# A nanobody interface with Methanomethylovorans acylphosphatase

Target, acylphosphatase from Methanomethylovorans: MVPEYPFMDDGRVLIEVRVCGRVQGVFFRQFTKNTAQELGIVGYARNLSDGCVQVLAEGPKQFVDAFVQRLRVGPPLSRVDSLDVEWKQPSGEFTSFVIRR

Starting nanobody (VHH): EVQLVESGGGVVQPGGSLRLSCAASGFTFSDYLMEWVRQAPGKGPEWVSSIDGDGSIILYADSVKGRFTISRDNSKNTLYLQMNSLRPEDTALYYCARGLNFGGGGREKVHPYSSQGTLVTVSS

In silico complex, binder last:
């Protein structure tokens, strides 16, 4: 029988999040890094040329979920208009959360 | 159709207590992390608390730790927030939100907060 959570490995998930709105130039990537560190999430946040922010986040399912819900809120100067989540196969390649160019 | 209906707000004095409820329908409630978010007048939304599907993981914002207790009753499809030792800065519109659908497959759009919520006013 196929597991109920096909993208989980020992309870971990990897997601890619595309966050759009007023999210560049408002400390969104730093907010994201701080939140990830608080929740034990590894991955990266990177500005996209279309004005959105790309976030890769890997960690335990429940903490990744909470992390996404905090991104919905964002830092005070931001406005999150959309947040699109794609599940990916956990990679194991990340050891920390970084801001990437 | 997913529906979340908040109730239990009201006017209380500082130091008072309220218990908020969120009645859920249209989805398998026990599969989802649920959370409370609040929005004070003239401010953006603020995350308050999260609880996972079986209640084994609970998170709180530092501003409410020790005063607020999130809980859920999966048999009643209801999320709760017990608020004790209320302060004027807790005055806000409170609303609940559903987390991600990890059982549903590879892509999900997370919608902005749009419920009416339940108003809590703590008079100073």
């Amino acid at each position: 029988m196929v597991p109920e959570y096909p993208f989980m490995d020992d309870g971990r998930v990897l997601i890619e999040v595309r966050v759009c709105g007023r999210v560049q130039g408002v400390f969104f990537r730093q907010f994201t890094k701080n939140t990830a560190q608080e929740l034990g999430i590894v991955g990266y946040a990177r500005n996209l040329s279309d004005g959105c922010v790309q976030v890769l986040a890997e960690g335990p399912k429940q903490f990744v979920d909470a992390f996404v819900q905090r991104l919905r809120v964002g830092p005070p100067l931001s406005r999150v208009d959309s947040l699109d989540v794609e599940w990916k196969q956990p990679s194991g390649e990340f050891t920390s959360f970084v801001i990437r160019r | 159709e997913v529906q979340l209906v908040e109730s239990g707000g009201g006017v209380v004095q500082p130091g008072g207590s309220l218990r908020l409820s969120c009645a859920a329908s249209g989805f398998t409630f026990s599969d989802y992390l649920m959370e409370w978010v609040r929005q004070a007048p003239g401010k953006g939304p603020e995350w308050v608390s999260s609880i996972d599907g079986d209640g084994s993981i609970i998170l709180y914002a530092d501003s409410v730790k020790g005063r607020f207790t999130i809980s859920r009753d999966n048999s009643k499809n209801t999320l709760y927030l017990q608020m004790n030792s209320l302060r004027p800065e807790d005055t806000a519109l409170y609303y609940c939100a559903r987390g991600l659908n990890f059982g549903g497959g590879g892509r999900e759009k997370v919608h902005p907060y749009s419920s009416q919520g339940t108003l809590v006013t703590v008079s100073s």

The site combines a helical face of the target, chiefly Lys61 to Val73, with a neighbouring strand running from Val80 to Trp87. The binder's framework and first two complementarity-determining regions (CDR1 and CDR2) meet the helix, while its long CDR3 reaches both helix and strand. Residues are numbered sequentially along each chain, not by an antibody scheme.

All structures and binding outcomes here come from prediction, not measurement. Each variant is built on and compared with the baseline, the best design so far.

## CDR2 and CDR3 across the helix and strand

His111Leu, late in CDR3, makes predicted binding much weaker. His111 has a backbone-mediated hydrogen bond to target Arg72, whereas the leucine variant cannot be placed reliably. A backbone contact alone does not explain this, though histidine may help shape the loop.

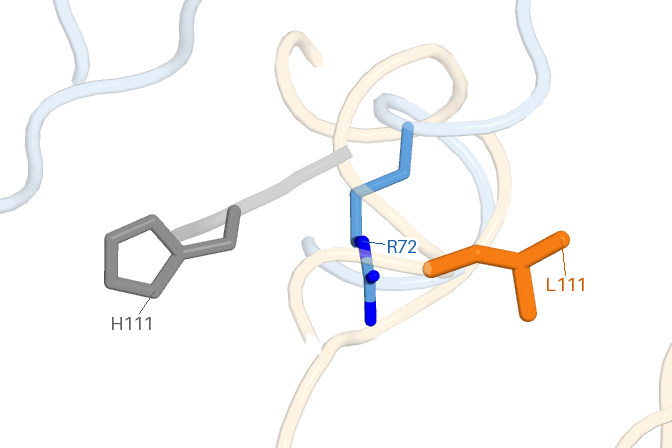
His111Leu overlaid on the earlier pose near target Arg72, with the old side chain gray, the new one orange and the target blue. Dashes in these pictures mark polar contacts in a single prediction; the text follows the consensus of the predictions, so the two can differ.

Asp52Ser, in CDR2, makes predicted binding much stronger and enters the baseline. Aspartate only rests against target Gln62, while serine keeps that contact and adds a hydrogen bond. The small, neutral hydroxyl probably fits better against the glutamine amide.

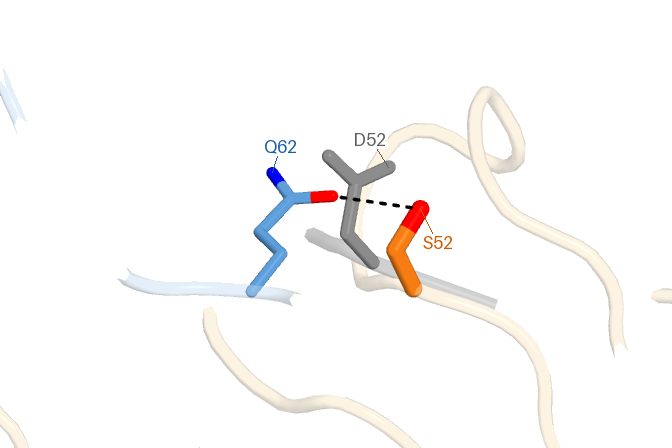
Asp52Ser beside target Gln62.

Arg107Val, in CDR3, is expected to hurt greatly. Arginine lies against target Glu86 and forms a salt bridge with it; with valine, no dependable pose emerges. A short, uncharged side chain presumably cannot complement this acidic part of the strand.

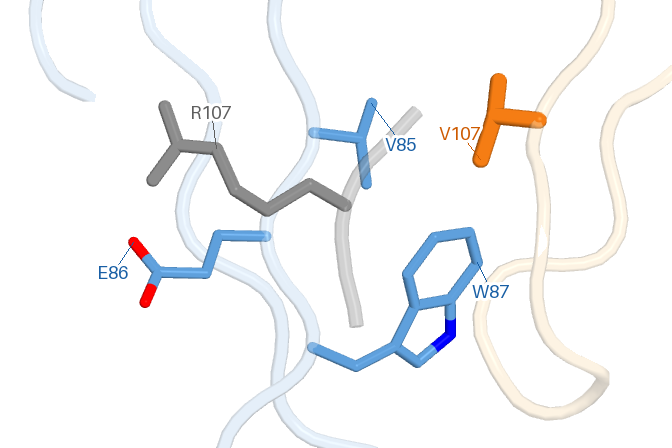
Arg107Val overlaid on the earlier pose, with target Val85, Glu86 and Trp87.

With Asp54Leu/Leu100Lys, spanning CDR2 and CDR3, predicted binding is far weaker. Binder Asp54 only grazes target Gln62, but Leu100 sits against target Asp65, Val68 and Trp87, with a backbone hydrogen bond to Asp65. The variant's placement is uncertain. Putting a charge beside valine and tryptophan may be costly, although neither change is tested alone.

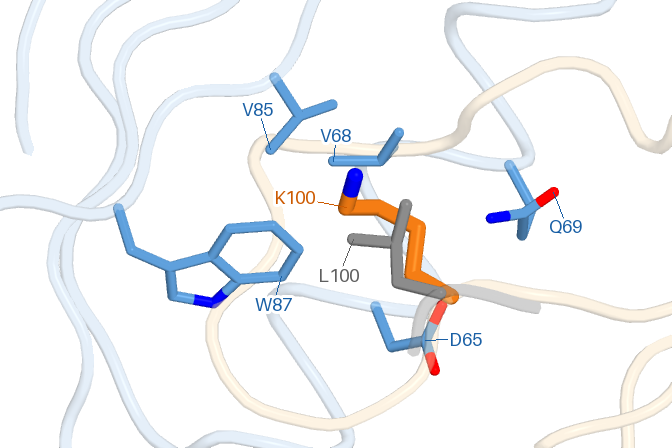
Leu100Lys overlaid on the earlier pose, with target residues including Asp65, Val68 and Trp87.

Ser52Arg/Glu108Asn, in the same loops, is expected to hurt substantially. In the baseline, Ser52 hydrogen-bonds to target Gln62, and Glu108 pairs with the backbone of target Val85 while contacting Trp87. The variant has no trustworthy pose. Arginine may crowd the helix or asparagine may disturb the strand pairing, and these effects cannot be separated.

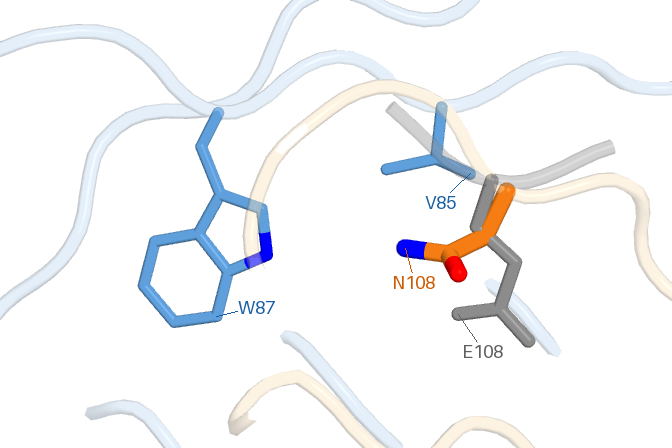
Glu108Asn beside target Val85 and Trp87.

Val110Ile, in CDR3, is expected to help and is carried forward. Both residues lie against target Arg72 and Leu83 and bond backbone to backbone with Leu83. Since the partners are unchanged, the gain plausibly comes from the extra carbon filling the space more fully while preserving the beta-branching that suits a strand.

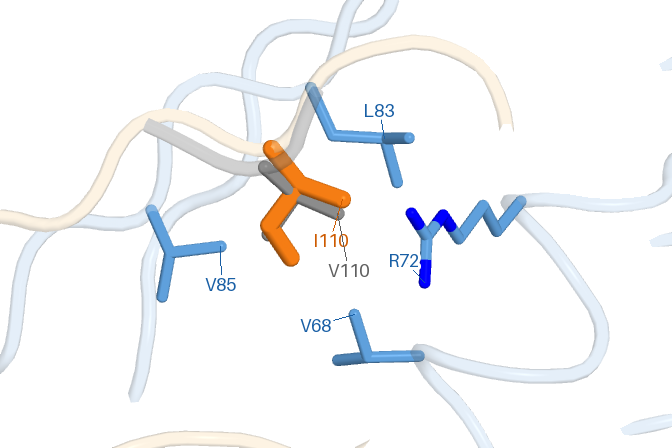
Val110Ile among target Val68, Arg72, Leu83 and Val85.

Arg107Leu gives much weaker predicted binding. In this baseline the arginine forms salt bridges with target Asp84 and Glu86, and the leucine variant finds no reliable placement. Leucine and valine differ in size yet both fare poorly, suggesting that the positive charge matters.

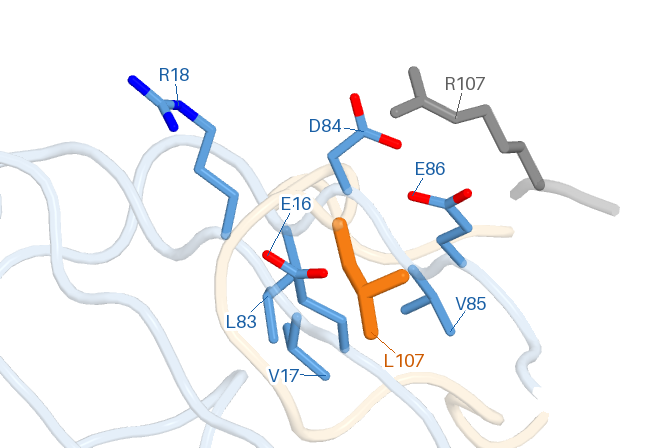
Arg107Leu overlaid on the earlier pose, with target residues including Arg18, Asp84 and Glu86.

## The CDR2 flank and the start of CDR3

Predicted binding is far weaker with Leu59Val, on the flank of CDR2. Leucine packs against target Leu39, whereas valine only brushes Leu39 and Ala66. Both are hydrophobic, so the likely difference is reach.

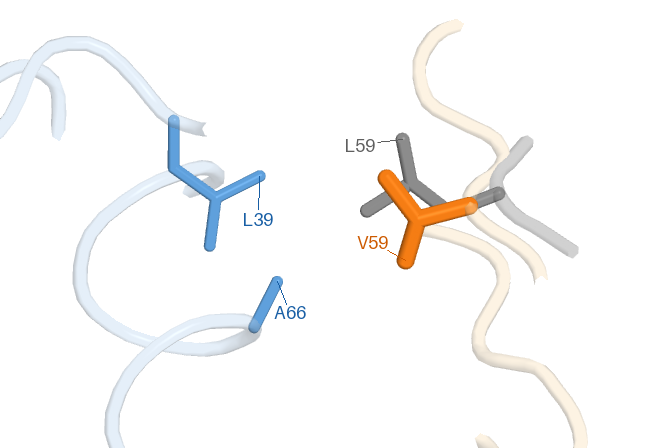
Leu59Val beside target Leu39 and Ala66.

Arg98Phe/Phe102Leu, at the base of CDR3 and within it, is expected to hurt considerably. Binder position 98 trades glancing contacts with target Gln69 and Arg72 for a backbone hydrogen bond to Arg72. Phe102 contacts target Val13, Lys61, Asp65 and Trp87; leucine loses Val13 and Lys61 but gains Val64 and a backbone hydrogen bond to Trp87. Binder Glu108 also loses its packing against Trp87. The new bonds apparently do not compensate, though neither change can be blamed alone.

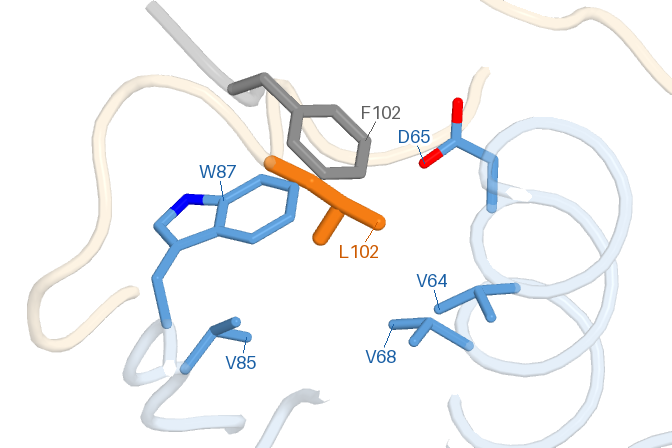
Phe102Leu near target Val64, Asp65 and Trp87, with the old binder overlaid on the new pose.

Phe102Lys weakens predicted binding. The ring's contacts with target Val13, Lys61, Asp65 and Trp87 shrink to a light touch on Lys61, and binder Glu108 again leaves Trp87. Binder Ser56 gains a hydrogen bond to target Gln62, and Asn101 a backbone one to Lys61. Even so, a flexible cation seems a poor substitute for a broad aromatic surface.

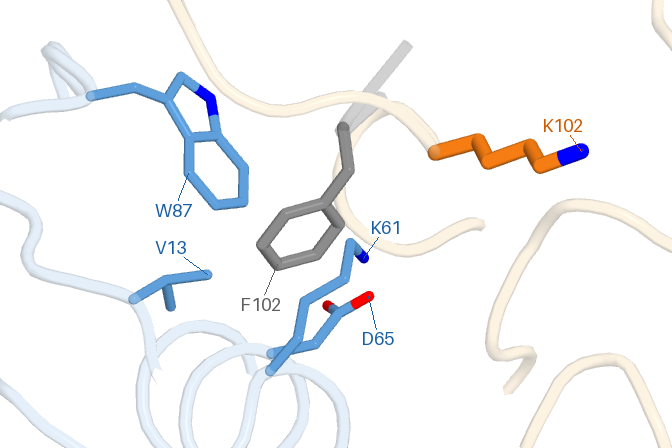
Phe102Lys among target Val13, Lys61, Asp65 and Trp87.

The CDR3 pair Asn101Asp/Ile110Val leaves predicted binding much weaker. The pose shifts: position 101 loses its faint contact with target Trp87, position 110 no longer holds Arg72 or Leu83, and binder Pro112 leaves target Asp81. Valine made those position 110 contacts in earlier designs, so the new aspartate may drive the shift, but it is not tested alone.

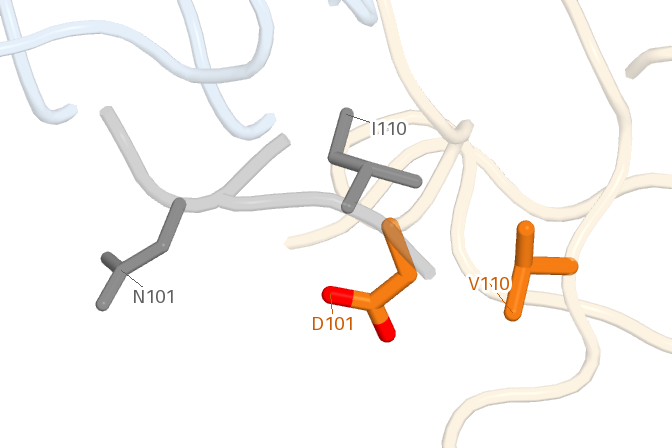
Asn101Asp/Ile110Val with the old binder overlaid on the new pose and no target residue near enough to draw.

Gly99Glu/Gly105Asp, also in CDR3, is expected to hurt severely. Gly99 skims target Asp65 and Gln69, Gly105 has no lasting contact, and the variant cannot be positioned with confidence. The loop may need glycine's conformational freedom, or the added negative charge may be repelled by the acidic site.

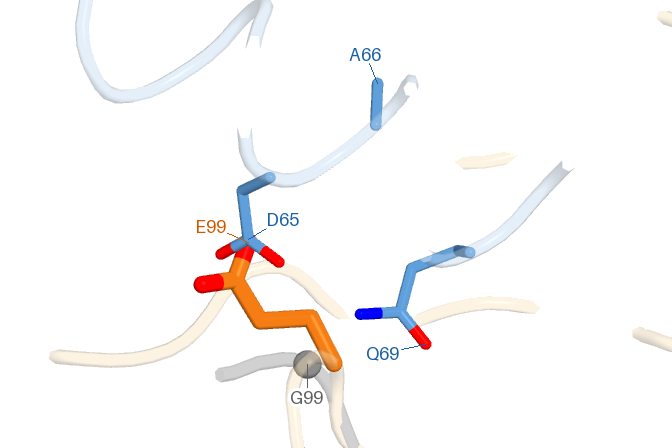
Gly99Glu overlaid on the earlier pose, with target Asp65, Ala66 and Gln69.

## The helix from Gln62 to Gln69

Ile57Leu/Gly103Lys, in CDR2 and CDR3, strengthens predicted binding, and both changes join the baseline. Leu57 keeps isoleucine's contacts with target Gln62 and Phe63, while position 103 has no steady partner before or after. Binder Ser56 gains a hydrogen bond to target Gln62, and Tyr113 loses contact with target Val73. Leucine may settle CDR2 better, or lysine may offer favourable long-range charge; the contacts do not decide between them.

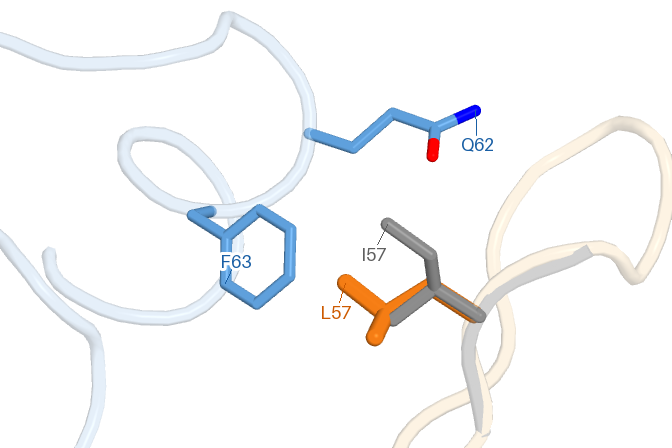
Ile57Leu beside target Gln62 and Phe63.

Glu35Pro, where CDR1 meets the framework, makes predicted binding far weaker. Either residue contacts target Gln69, but the surrounding packing rearranges. Binder Trp47 gains target Ala66 and Gln69, and Leu59 gains Phe63, while binder Leu33, Val37 and Ser52 lose target Ala66, Val73 and Gln62, respectively. Proline, which lacks a backbone NH, may distort the binder strand supporting this face.

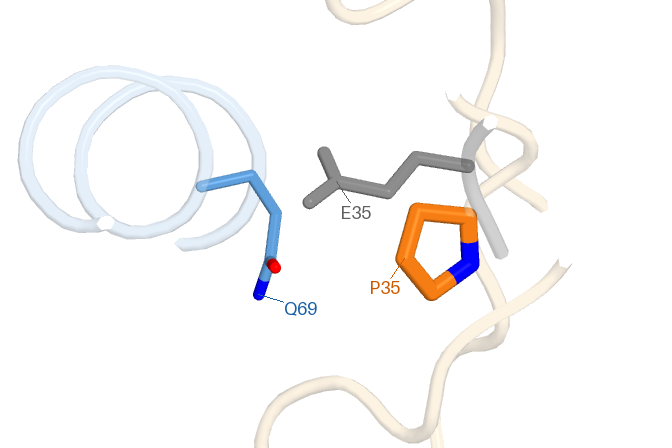
Glu35Pro beside target Gln69.

## The strand edge and the Trp87 patch

Lys109Arg, in CDR3, leaves predicted binding essentially unchanged and is not retained. Lysine lightly touches target Ser82, Leu83 and Asp84, whereas arginine packs against Asp84 and forms a salt bridge. An ion pair at the surface may gain little over contact with water.

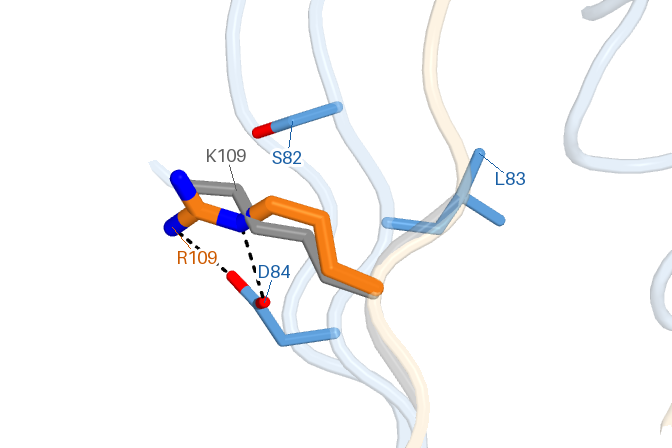
Lys109Arg beside target Ser82, Leu83 and Asp84.

At the adjacent position, Glu108Leu is expected to hurt greatly. The backbone pairing with target Val85 and the contact with Trp87 both persist. However, binder Arg107 loses its salt bridge to target Glu86, and Ile110 its packing against Leu83. Glutamate may therefore help hold its neighbours in position.

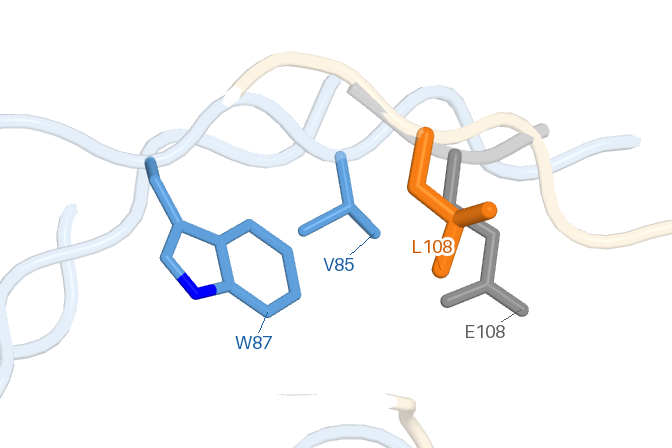
Glu108Leu beside target Val85 and Trp87.

For Leu100Asp/Phe102Tyr, predicted binding is much weaker. Both CDR3 positions leave the patch around target Asp65 and Trp87 as the binder adopts a different pose, with Asp100 grazing target Thr95 and Tyr102 lying against Phe7, Val42 and Thr95. Repulsion between the new aspartate and target Asp65 is a plausible cause, but the tyrosine hydroxyl could also contribute.

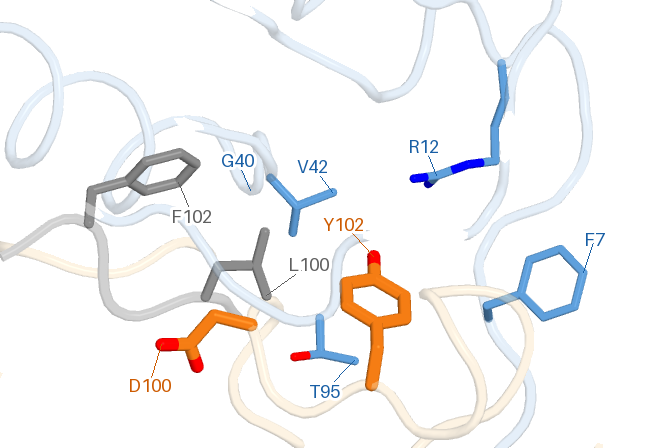
Leu100Asp/Phe102Tyr near target Phe7, Val42 and Thr95, with the old binder overlaid on the new pose.

## The whole interface

The best design carries Asp52Ser/Ile57Leu/Gly103Lys/Val110Ile. Its predicted binding is much stronger than that of the starting nanobody, and its interface is modelled with confidence.

Final sequence: EVQLVESGGGVVQPGGSLRLSCAASGFTFSDYLMEWVRQAPGKGPEWVSSISGDGSLILYADSVKGRFTISRDNSKNTLYLQMNSLRPEDTALYYCARGLNFKGGGREKIHPYSSQGTLVTVSS

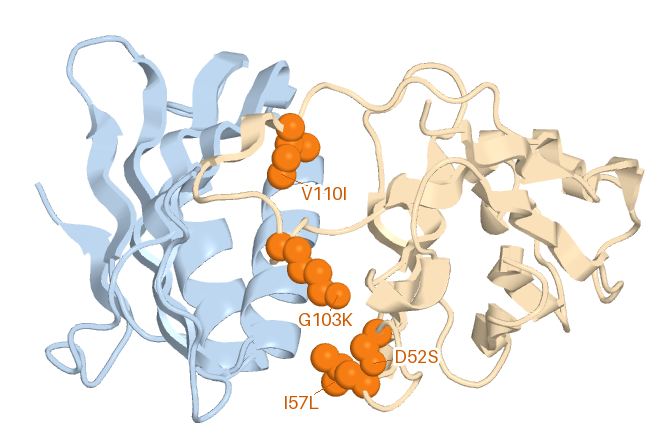
The final complex, with the target pale blue, the binder pale orange and side chains that differ from the start as orange spheres.

Along the target strand, the predictions favor backbone pairing of binder Gly106, Glu108 and Ile110 with target Trp87, Val85 and Leu83, respectively. The preferred side chains are arginine at 107 facing target Glu86, glutamate over leucine at 108, isoleucine over valine at 110, and histidine over leucine at 111. Between the helix and target Trp87, they favor keeping hydrophobic Leu100 and aromatic Phe102, although position 100 is changed only in pairs.

On the helical face, they favor a small polar residue at binder position 52. In the final model this serine rests against target Gln62, while binder Asp54 and Ser56 supply the hydrogen bonds. Leucines at 57 and 59 provide nonpolar contact with target Phe63 and Leu39.

The predictions argue against removing the charge at 107, shortening Leu59, placing lysine at 102 or proline at 35, and replacing Gly99 and Gly105 together with acidic residues. An added hydrogen bond or salt bridge does not by itself ensure stronger predicted binding, particularly when existing packing is lost.